The starting design is a 63-residue minibinder that lies along an exposed strand of its target, the acyl-CoA thioester hydrolase YbgC from Coriobacteriia.

Target sequence: MRVCTPITIRYAETDMMGVVYHANYLLYFEDARTAFLEAIGFPYERIEKAGLVSPVVDLSVSFGEPLRYGDIATVRTRIISSRPTKTVYAYEVFKQGQDPDMARPCCTGRSTHCLVDAETFKPVSVKRALPELYARYAEVIEPEEGKDAAHGCAQKKEDGR

Starting design: GLFLRVRLRVRGATEREIEEMEQFFEAVLERLSDHYTPYSYSQSVSEEGNKRVYRAEATLEYR

Predicted starting complex, target first:
Amino acid sequence: MRVCTPITIRYAETDMMGVVYHANYLLYFEDARTAFLEAIGFPYERIEKAGLVSPVVDLSVSFGEPLRYGDIATVRTRIISSRPTKTVYAYEVFKQGQDPDMARPCCTGRSTHCLVDAETFKPVSVKRALPELYARYAEVIEPEEGKDAAHGCAQKKEDGR
Amino acid sequence: GLFLRVRLRVRGATEREIEEMEQFFEAVLERLSDHYTPYSYSQSVSEEGNKRVYRAEATLEYR
């Protein structure tokens, strides 16, 4: 499953030349992960209500062509790895008018999240603590190894046909 | 002990953008400081291909 999340670029997120500060892409990834969880029927609020939080513990980002004020951007998100203690998301940022299946993203990223008790911050197993979420991850995962079929956004079942 | 490793890797950042990423990484560590004590910390800037790469890593020990 791949989920596309539209990004509204605000003037406050840009420098004097209208270029988006790189730190704001991390907020776009967070919004995209939140949207992904909603799309699989397990919104982040359910994690919090269980007395848990899911912090990032590994983040990698590769910046290419900049985003600017006035651009319309989309983050395409998938889960590439799901282990009992860690989940890895992959993100691709595209400008409006780019074909995600053909264009080079202007930014790519990966985030690894653990699950911890909200009070103690000790790691817990997603499989043990949130077995429904763990099962949902297994249903939607798209590992980077092997060739993926061309996919549209998860907001549409199949590309245009 | 229980240890938590936190990592950040950024490719294609300017020096100004590296400073922003440093501030972000420090903020992540600060949010963990109620429960974890710094055990080790490192950062580096290098080049891979024609792109600048910033890396930061911290290992934290549970209090």
């Amino acid at each position: 499953m791949r989920v596309c999340t539209p990004i509204t670029i605000r003037y406050a997120e840009t420098d004097m030349m209208g270029v988006v500060y790189h730190a704001n892409y991390l907020l776009y990834f967070e919004d995209a992960r939140t949207a992904f969880l909603e799309a699989i029927g397990f919104p982040y609020e359910r994690i919090e209500k269980a007395g848990l939080v899911s912090p990032v513990v590994d983040l990698s980002v590769s910046f290419g062509e900049p985003l600017r004020y006035g651009d319309i951007a989309t983050v395409r998100t998938r889960i590439i790895s799901s282990r009992p203690t860690k989940t890895v998301y992959a993100y691709e940022v595209f400008k409006q008018g780019q074909d995600p299946d053909m264009a080079r993203p202007c930014c790519t990223g990966r985030s690894t999240h653990c699950l911890v008790d909200a009070e103690t911050f000790k790691p817990v197993s997603v499989k043990r603590a949130l077995p429904e979420l763990y099962a949902r991850y297994a249903e939607v995962i798209e590992p980077e190894e092997g060739k993926d079929a061309a996919h549209g956004c998860a907001q549409k079942k199949e590309d245009g046909r | 002990g229980l240890f938590l490793r936190v990592r950040l890797r950024v490719r294609g950042a300017t020096e100004r953008e590296i400073e922003e990423m440093e501030q972000f990484f420090e903020a992540v560590l600060e949010r963990l400081s109620d429960h974890y004590t710094p055990y080790s910390y490192s950062q580096s800037v290098s080049e891979e291909g024609n792109k600048r790469v910033y890396r930061a890593e911290a290992t934290l020990e549970y209090r």

Every structure and binding outcome here is a computed prediction, with no measurement behind it.

The binder's first strand uses R7, R9 and R11 to form backbone hydrogen bonds with target V57, L59, V61 and F63. Its helix covers target Y21, H22, A23 and L26, while binder L2, L32, H35, Y36 and Y62 meet the target loop from E119 to P123. Each step mutates the incumbent, the best binder so far, and is judged against it. Only improvements are carried forward.

Is G12V, at a loop glycine that grazes target H22 and F63, something I'd regret ordering?

Probably; predicted binding gets far worse. Valine finds no lasting contact, and binder R11 loses its backbone hydrogen bond to target F63. The loop may need a backbone shape that glycine adopts easily and valine resists.

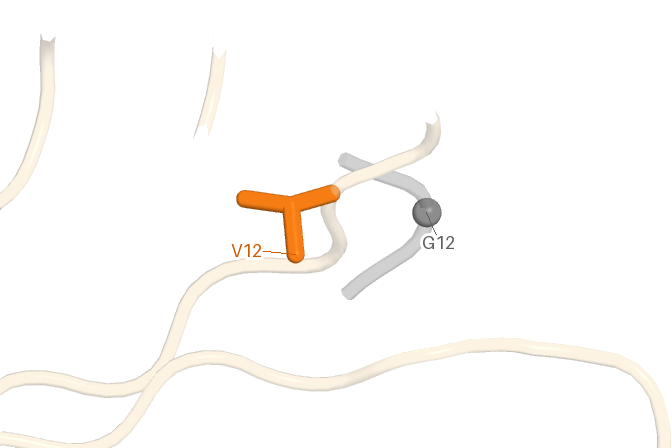
G12V, with the old binder laid onto the new pose, the old residue gray and the new orange; target residues, blue in other close-ups, are too distant to draw. The close-ups each come from a single predicted structure, whose polar contacts are dashed; the discussion ignores those that don't recur across predictions.

Does the F24H variant, changing a helix residue that rests on target L26 and L59, hold on more tightly?

Seemingly not; its modelled grip stays similar. Histidine keeps the contact with target L26 but not L59, so a smaller, more polar ring appears tolerable.

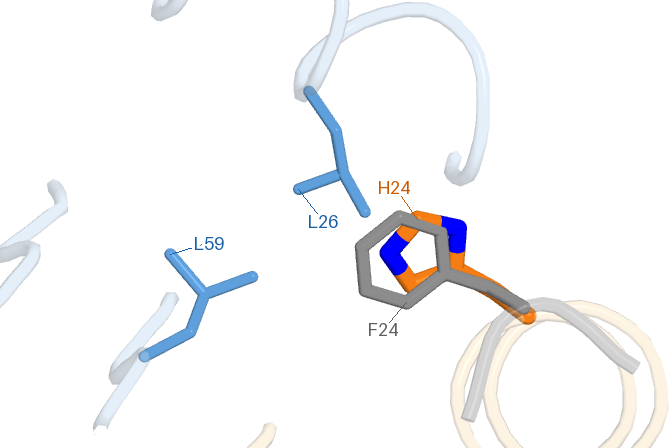
F24H beside target L26 and L59.

Is R9T an upgrade, given that the arginine pairs its backbone with target L59 and V61 and touches S60?

No, more of a predicted sidegrade. Threonine preserves all these contacts, probably because it suits a strand and the hydrogen bonds need only the backbone.

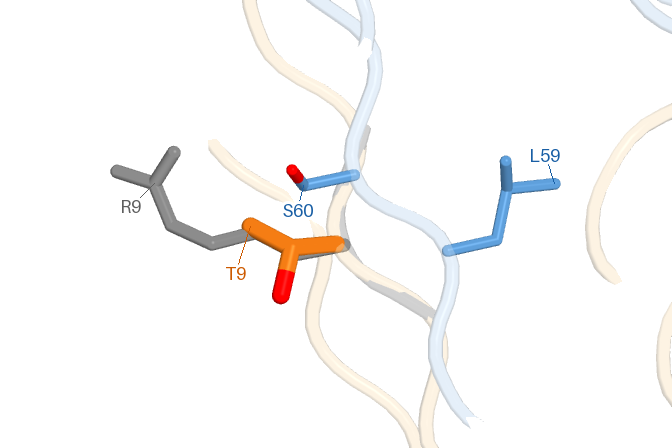
R9T with target L59 and S60.

What's the verdict on R11I, where the strand arginine touches target S62 and makes backbone bonds to V61 and F63?

Neutral: computed binding is about the same. Isoleucine retains target V61 and S62 but drops the bond to F63, and binder M21 leaves target H22. These losses apparently cost little.

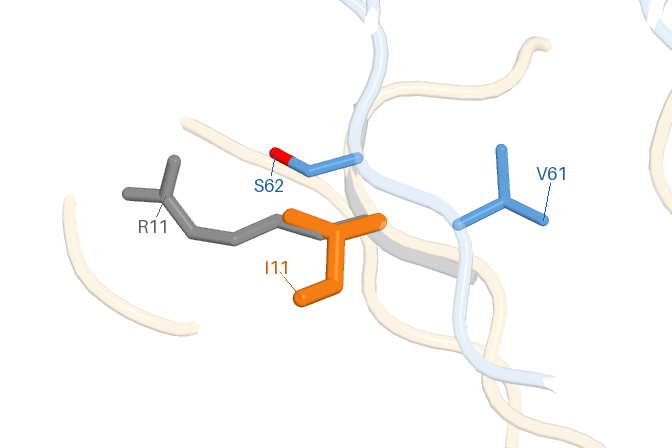
R11I with target V61 and S62.

If L2F were made, replacing a first-strand leucine that leans on target K122 and P123, would you call the result a stronger or weaker binder?

Neither; it is predicted to be comparable. Phenylalanine meets the same residues, and its extra bulk reaches nothing new.

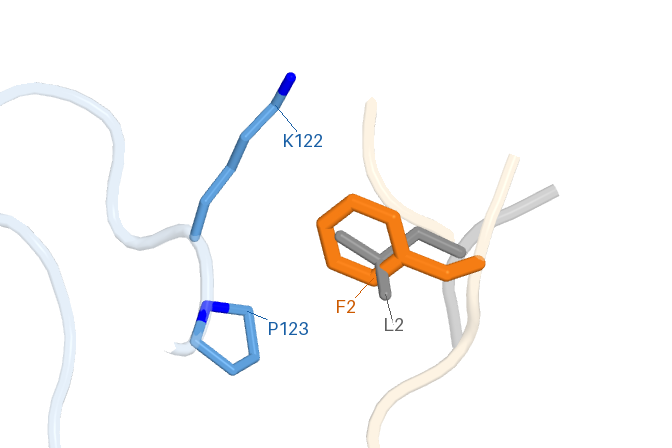
L2F near target K122 and P123.

Would I regret ordering Y62A, at a third-strand tyrosine that hydrogen-bonds to the backbone of target T120 and lies against K122?

Probably; expected binding falls sharply. Alanine makes neither contact, suggesting that the tyrosine's reach and hydroxyl group help fasten the binder to this target loop.

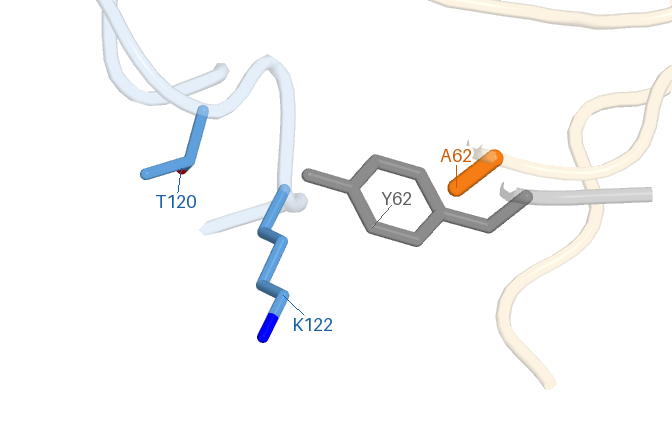
Y62A with target T120 and K122.

Does the F24W and E26Q variant hold on more tightly, given that binder F24 touches target L26 and L59 while binder E26, also on the helix, has no regular partner?

Seemingly yes; predicted binding improves, and both mutations enter the incumbent. Tryptophan keeps the old contacts and adds target V56, although binder M21 leaves target H22. Binder Q26 stays uninvolved. The larger ring plausibly covers the hydrophobic patch better, but the step cannot separate the two mutations' effects.

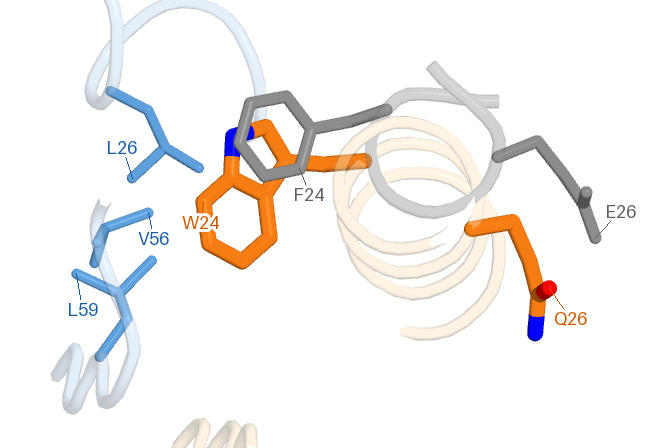
The F24W and E26Q variant, with target L26, V56 and L59.

Is V10P, at a first-strand valine resting against target F63, an upgrade?

No, a large predicted downgrade. The contact disappears and the binder takes a different pose. Proline lacks an amide hydrogen and restricts the backbone, so it probably distorts the pairing strand.

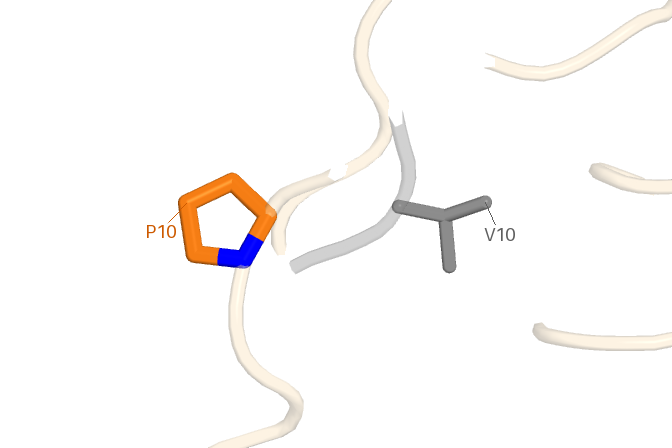
V10P, with the old binder laid onto the new pose and no target residue near enough to draw.

What's the verdict on Y36W, whose second-strand tyrosine touches target F121 and hydrogen-bonds to its backbone?

Neutral, with little change in modelled binding. Tryptophan keeps the hydrogen bond but leans on target P123 instead, while binder L2 loses that same partner. This looks like an even trade.

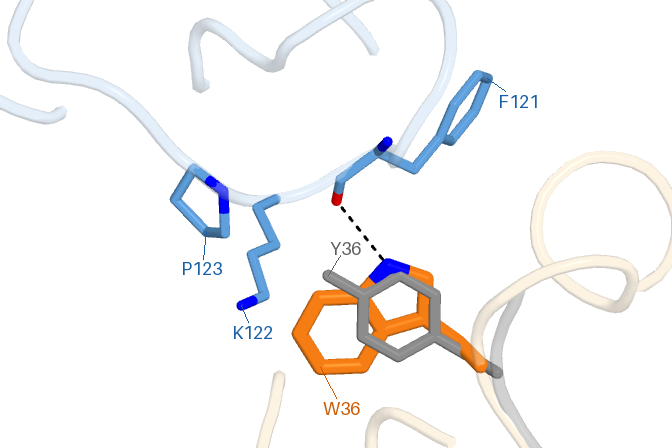
Y36W among target F121, K122 and P123.

Binder R11 pairs with target V61 and F63 and touches S62, while binder E20 touches target Y21 and, in the incumbent, hydrogen-bonds to the backbone of H22 and A23. Would R11L with E20Y give a stronger or weaker binder?

Much weaker, by prediction, and in a different pose. Leucine keeps the bond to target F63 and touches F63 and G64, but loses V61. Tyrosine meets target D15 and Y21 without the glutamate's hydrogen bonds. Since R11I is tolerated, suspicion leans toward the bulky tyrosine, though neither mutation is tested alone.

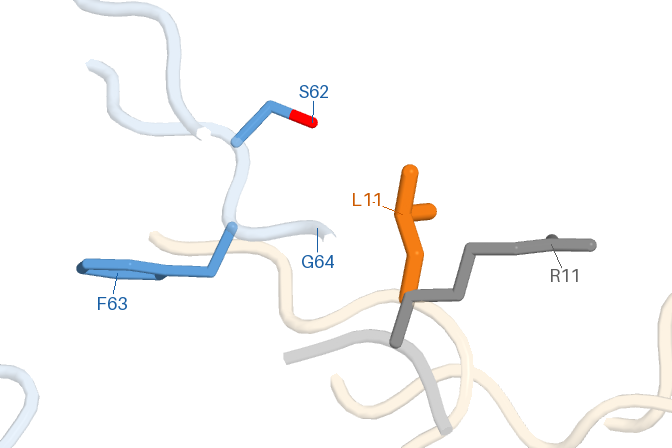
R11L with target S62, F63 and G64, the old binder laid onto the new pose.

Is L2I, changing the leucine beside target K122 and P123, something I'd regret ordering?

Not really; predicted binding is essentially unchanged. Isoleucine keeps both partners. Together with L2F, this suggests that the site accepts various hydrophobic shapes.

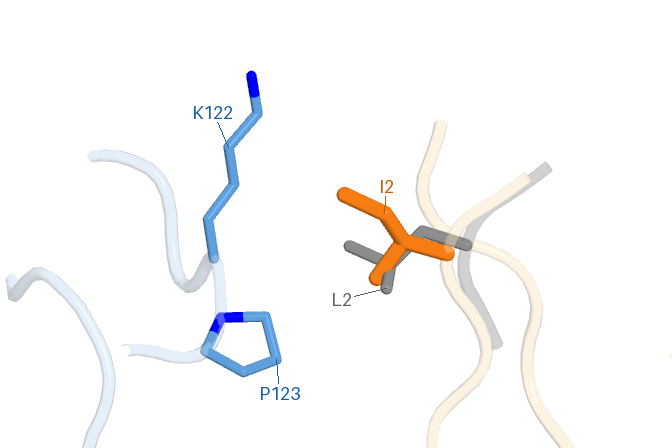
L2I beside target K122 and P123.

On the binder's helix, R16 forms a salt bridge with target D15, and R31 brushes target F121. Does the R16E and R31E variant hold on more tightly?

Seemingly not; its computed grip stays similar. Neither glutamate settles against the target, while binder M21 regains target H22. The salt bridge seems dispensable, as is common for charge pairs exposed to water.

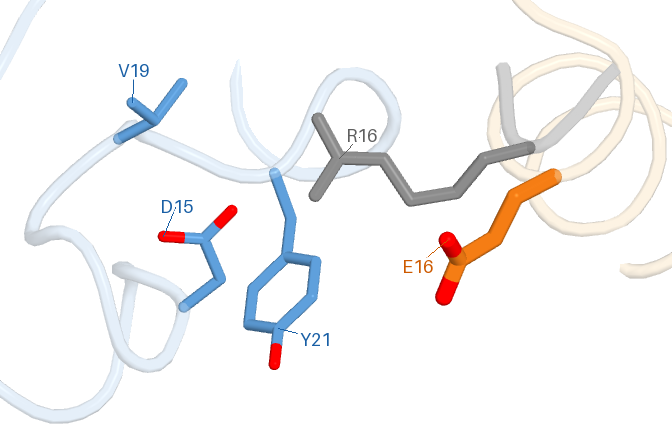
R16E with target D15, V19 and Y21.

Is L8N, at the first-strand leucine that sits on target L59, an upgrade?

No, a predicted downgrade. Asparagine only skims target L59, and the return of binder M21 to target H22 does not compensate. A polar amide is probably a poor match for this hydrophobic spot.

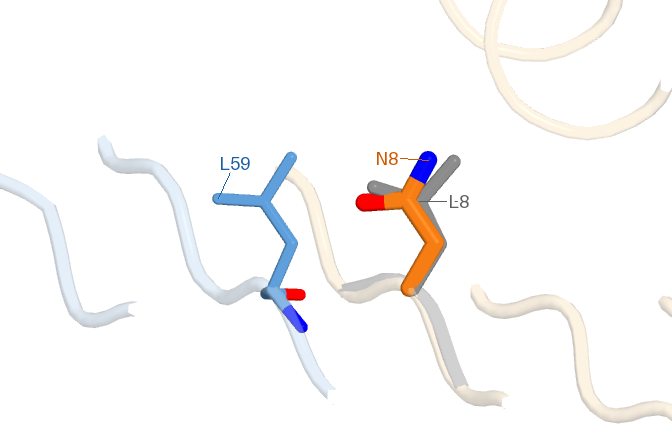
L8N beside target L59.

What's the verdict on E20Q, at the helix glutamate that touches target Y21 and bonds to the backbone of H22 and A23?

Neutral: expected binding holds level. Glutamine stays against target Y21 but loses the hydrogen bonds, so their loss alone is unlikely to explain the result of R11L with E20Y.

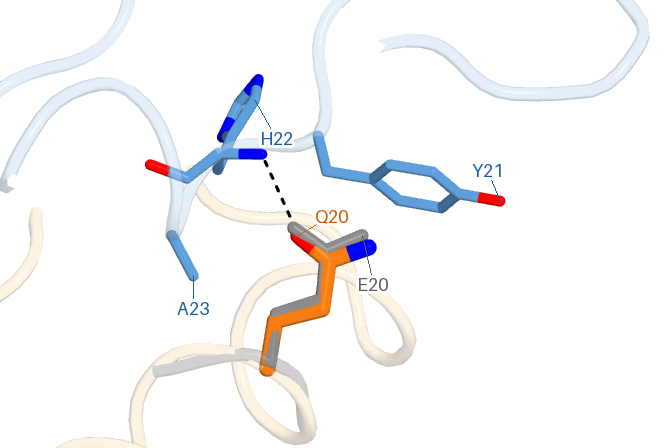
E20Q with target Y21, H22 and A23.

If L4V were made, shortening a first-strand side chain that meets target V57, would the binder be stronger or weaker?

Neither; the prediction is comparable to before. Valine makes only glancing contact with target V57 and P123. Elsewhere, binder K51 gains a hydrogen bond to the backbone of target F63, and binder Y62 stops pressing against target T120. These small changes may cancel.

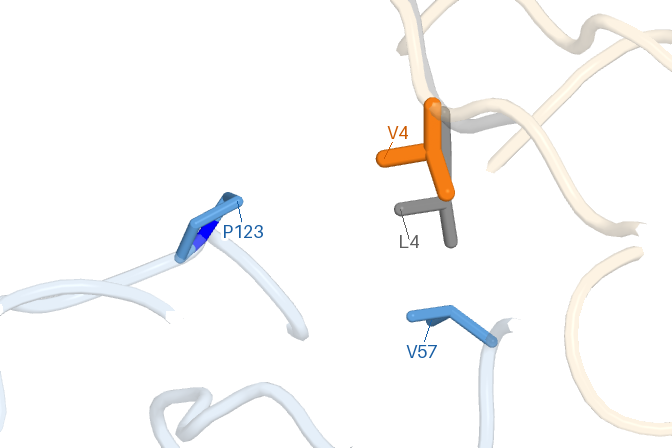
L4V near target V57 and P123.

Would I regret ordering L32F, at the helix leucine lying against target F121?

No, it improves predicted binding and joins the incumbent. Phenylalanine touches target P55 as well as F121. Binder V28 now meets target V56 and binder M21 regains target H22, though binder Y62 sits less closely against target T120. The ring probably helps by bridging hydrophobic residues from two target loops.

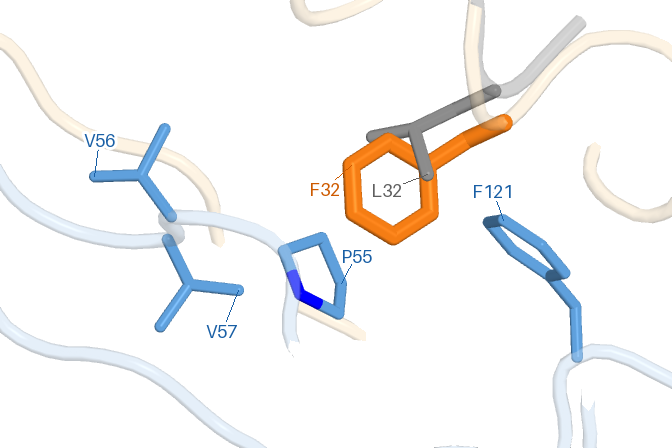
L32F among target P55, V56, V57 and F121.

Does the E17G variant, changing a helix glutamate that touches and hydrogen-bonds to target H22, hold on more tightly?

Seemingly yes; modelled binding improves, making this the incumbent. Glycine hardly reaches target H22, but binder A13 settles on target F63 and binder E20 picks up a bond to the backbone of target A23. Glycine usually destabilizes helices, yet removing the side chain here may let its neighbours seat better.

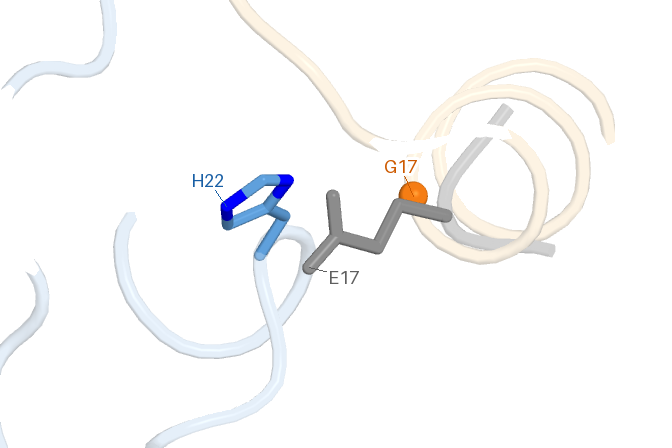
E17G beside target H22.

Is A13M with R16M an upgrade, where binder loop residue A13 touches target F63, and binder R16 forms a salt bridge with target D15 and leans on Y21?

No, a steep computed downgrade. The pose shifts, leaving binder M13 grazing target F63 and binder M16 without a stable partner. Binder E20 loses target Y21, H22 and A23. Binder V6 and W24 gain target V56 and H22 respectively, and binder R9 forms a salt bridge with target D58, without making up the loss. Since an earlier step tolerates replacing binder R16, crowding at position 13 is a plausible but unproven cause.

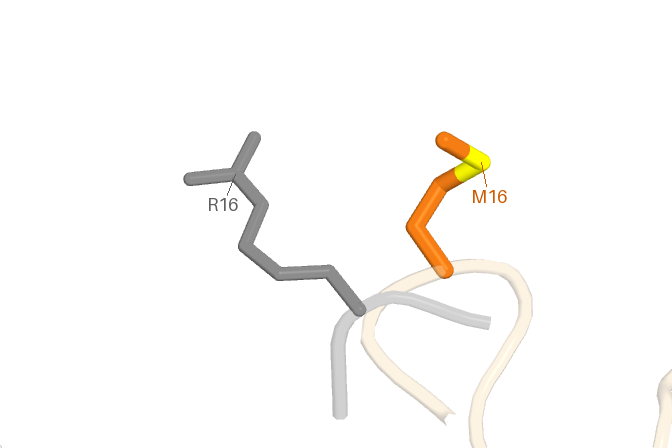
R16M, with the old binder laid onto the new pose and no target residue within drawing range.

What's the verdict on K51F, at a third-strand lysine in faint contact with target F63?

Neutral: predicted binding scarcely moves. Phenylalanine finds no consistent partner, probably because this position lies at the fringe of the interface.

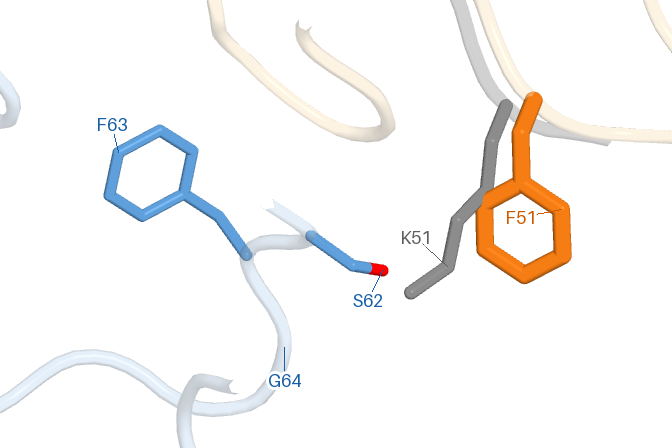
K51F with target S62, F63 and G64.

Which design comes out best overall?

The one carrying E17G, F24W, E26Q and L32F. It is predicted to bind far better than the start, with a confidently modelled interface.

Final design: GLFLRVRLRVRGATERGIEEMEQWFQAVLERFSDHYTPYSYSQSVSEEGNKRVYRAEATLEYR

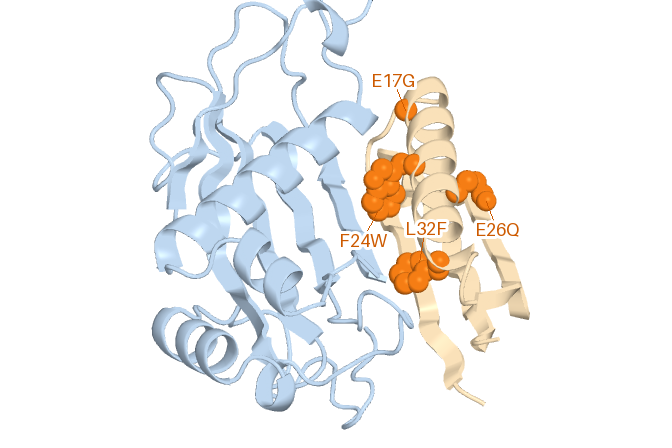
The whole final complex, with the target pale blue, the binder pale orange and the side chains that differ from the start as orange spheres.

What does this target want from a binder?

The predictions favor a regular strand, binder positions 7 to 11, paired with target V57 to F63. They favor hydrophobic side chains at binder L8 and V10, followed by glycine at 12 and probably a small residue at 13. On the binder's helix they favor glycine at 17, phenylalanine at 32 against target P55 and F121, and probably tryptophan at 24 over target L26, V56 and L59. Binder Y62 appears to be an important anchor at target T120 and K122.

Binder positions 2, 4, 9, 36 and 51 tolerate the substitutions tried, and the salt bridge to target D15 looks optional. The predictions argue against proline in the pairing strand, a polar residue at binder position 8, trimming binder Y62 and added bulk at position 12, with more tentative warnings about bulk at 13 and 20.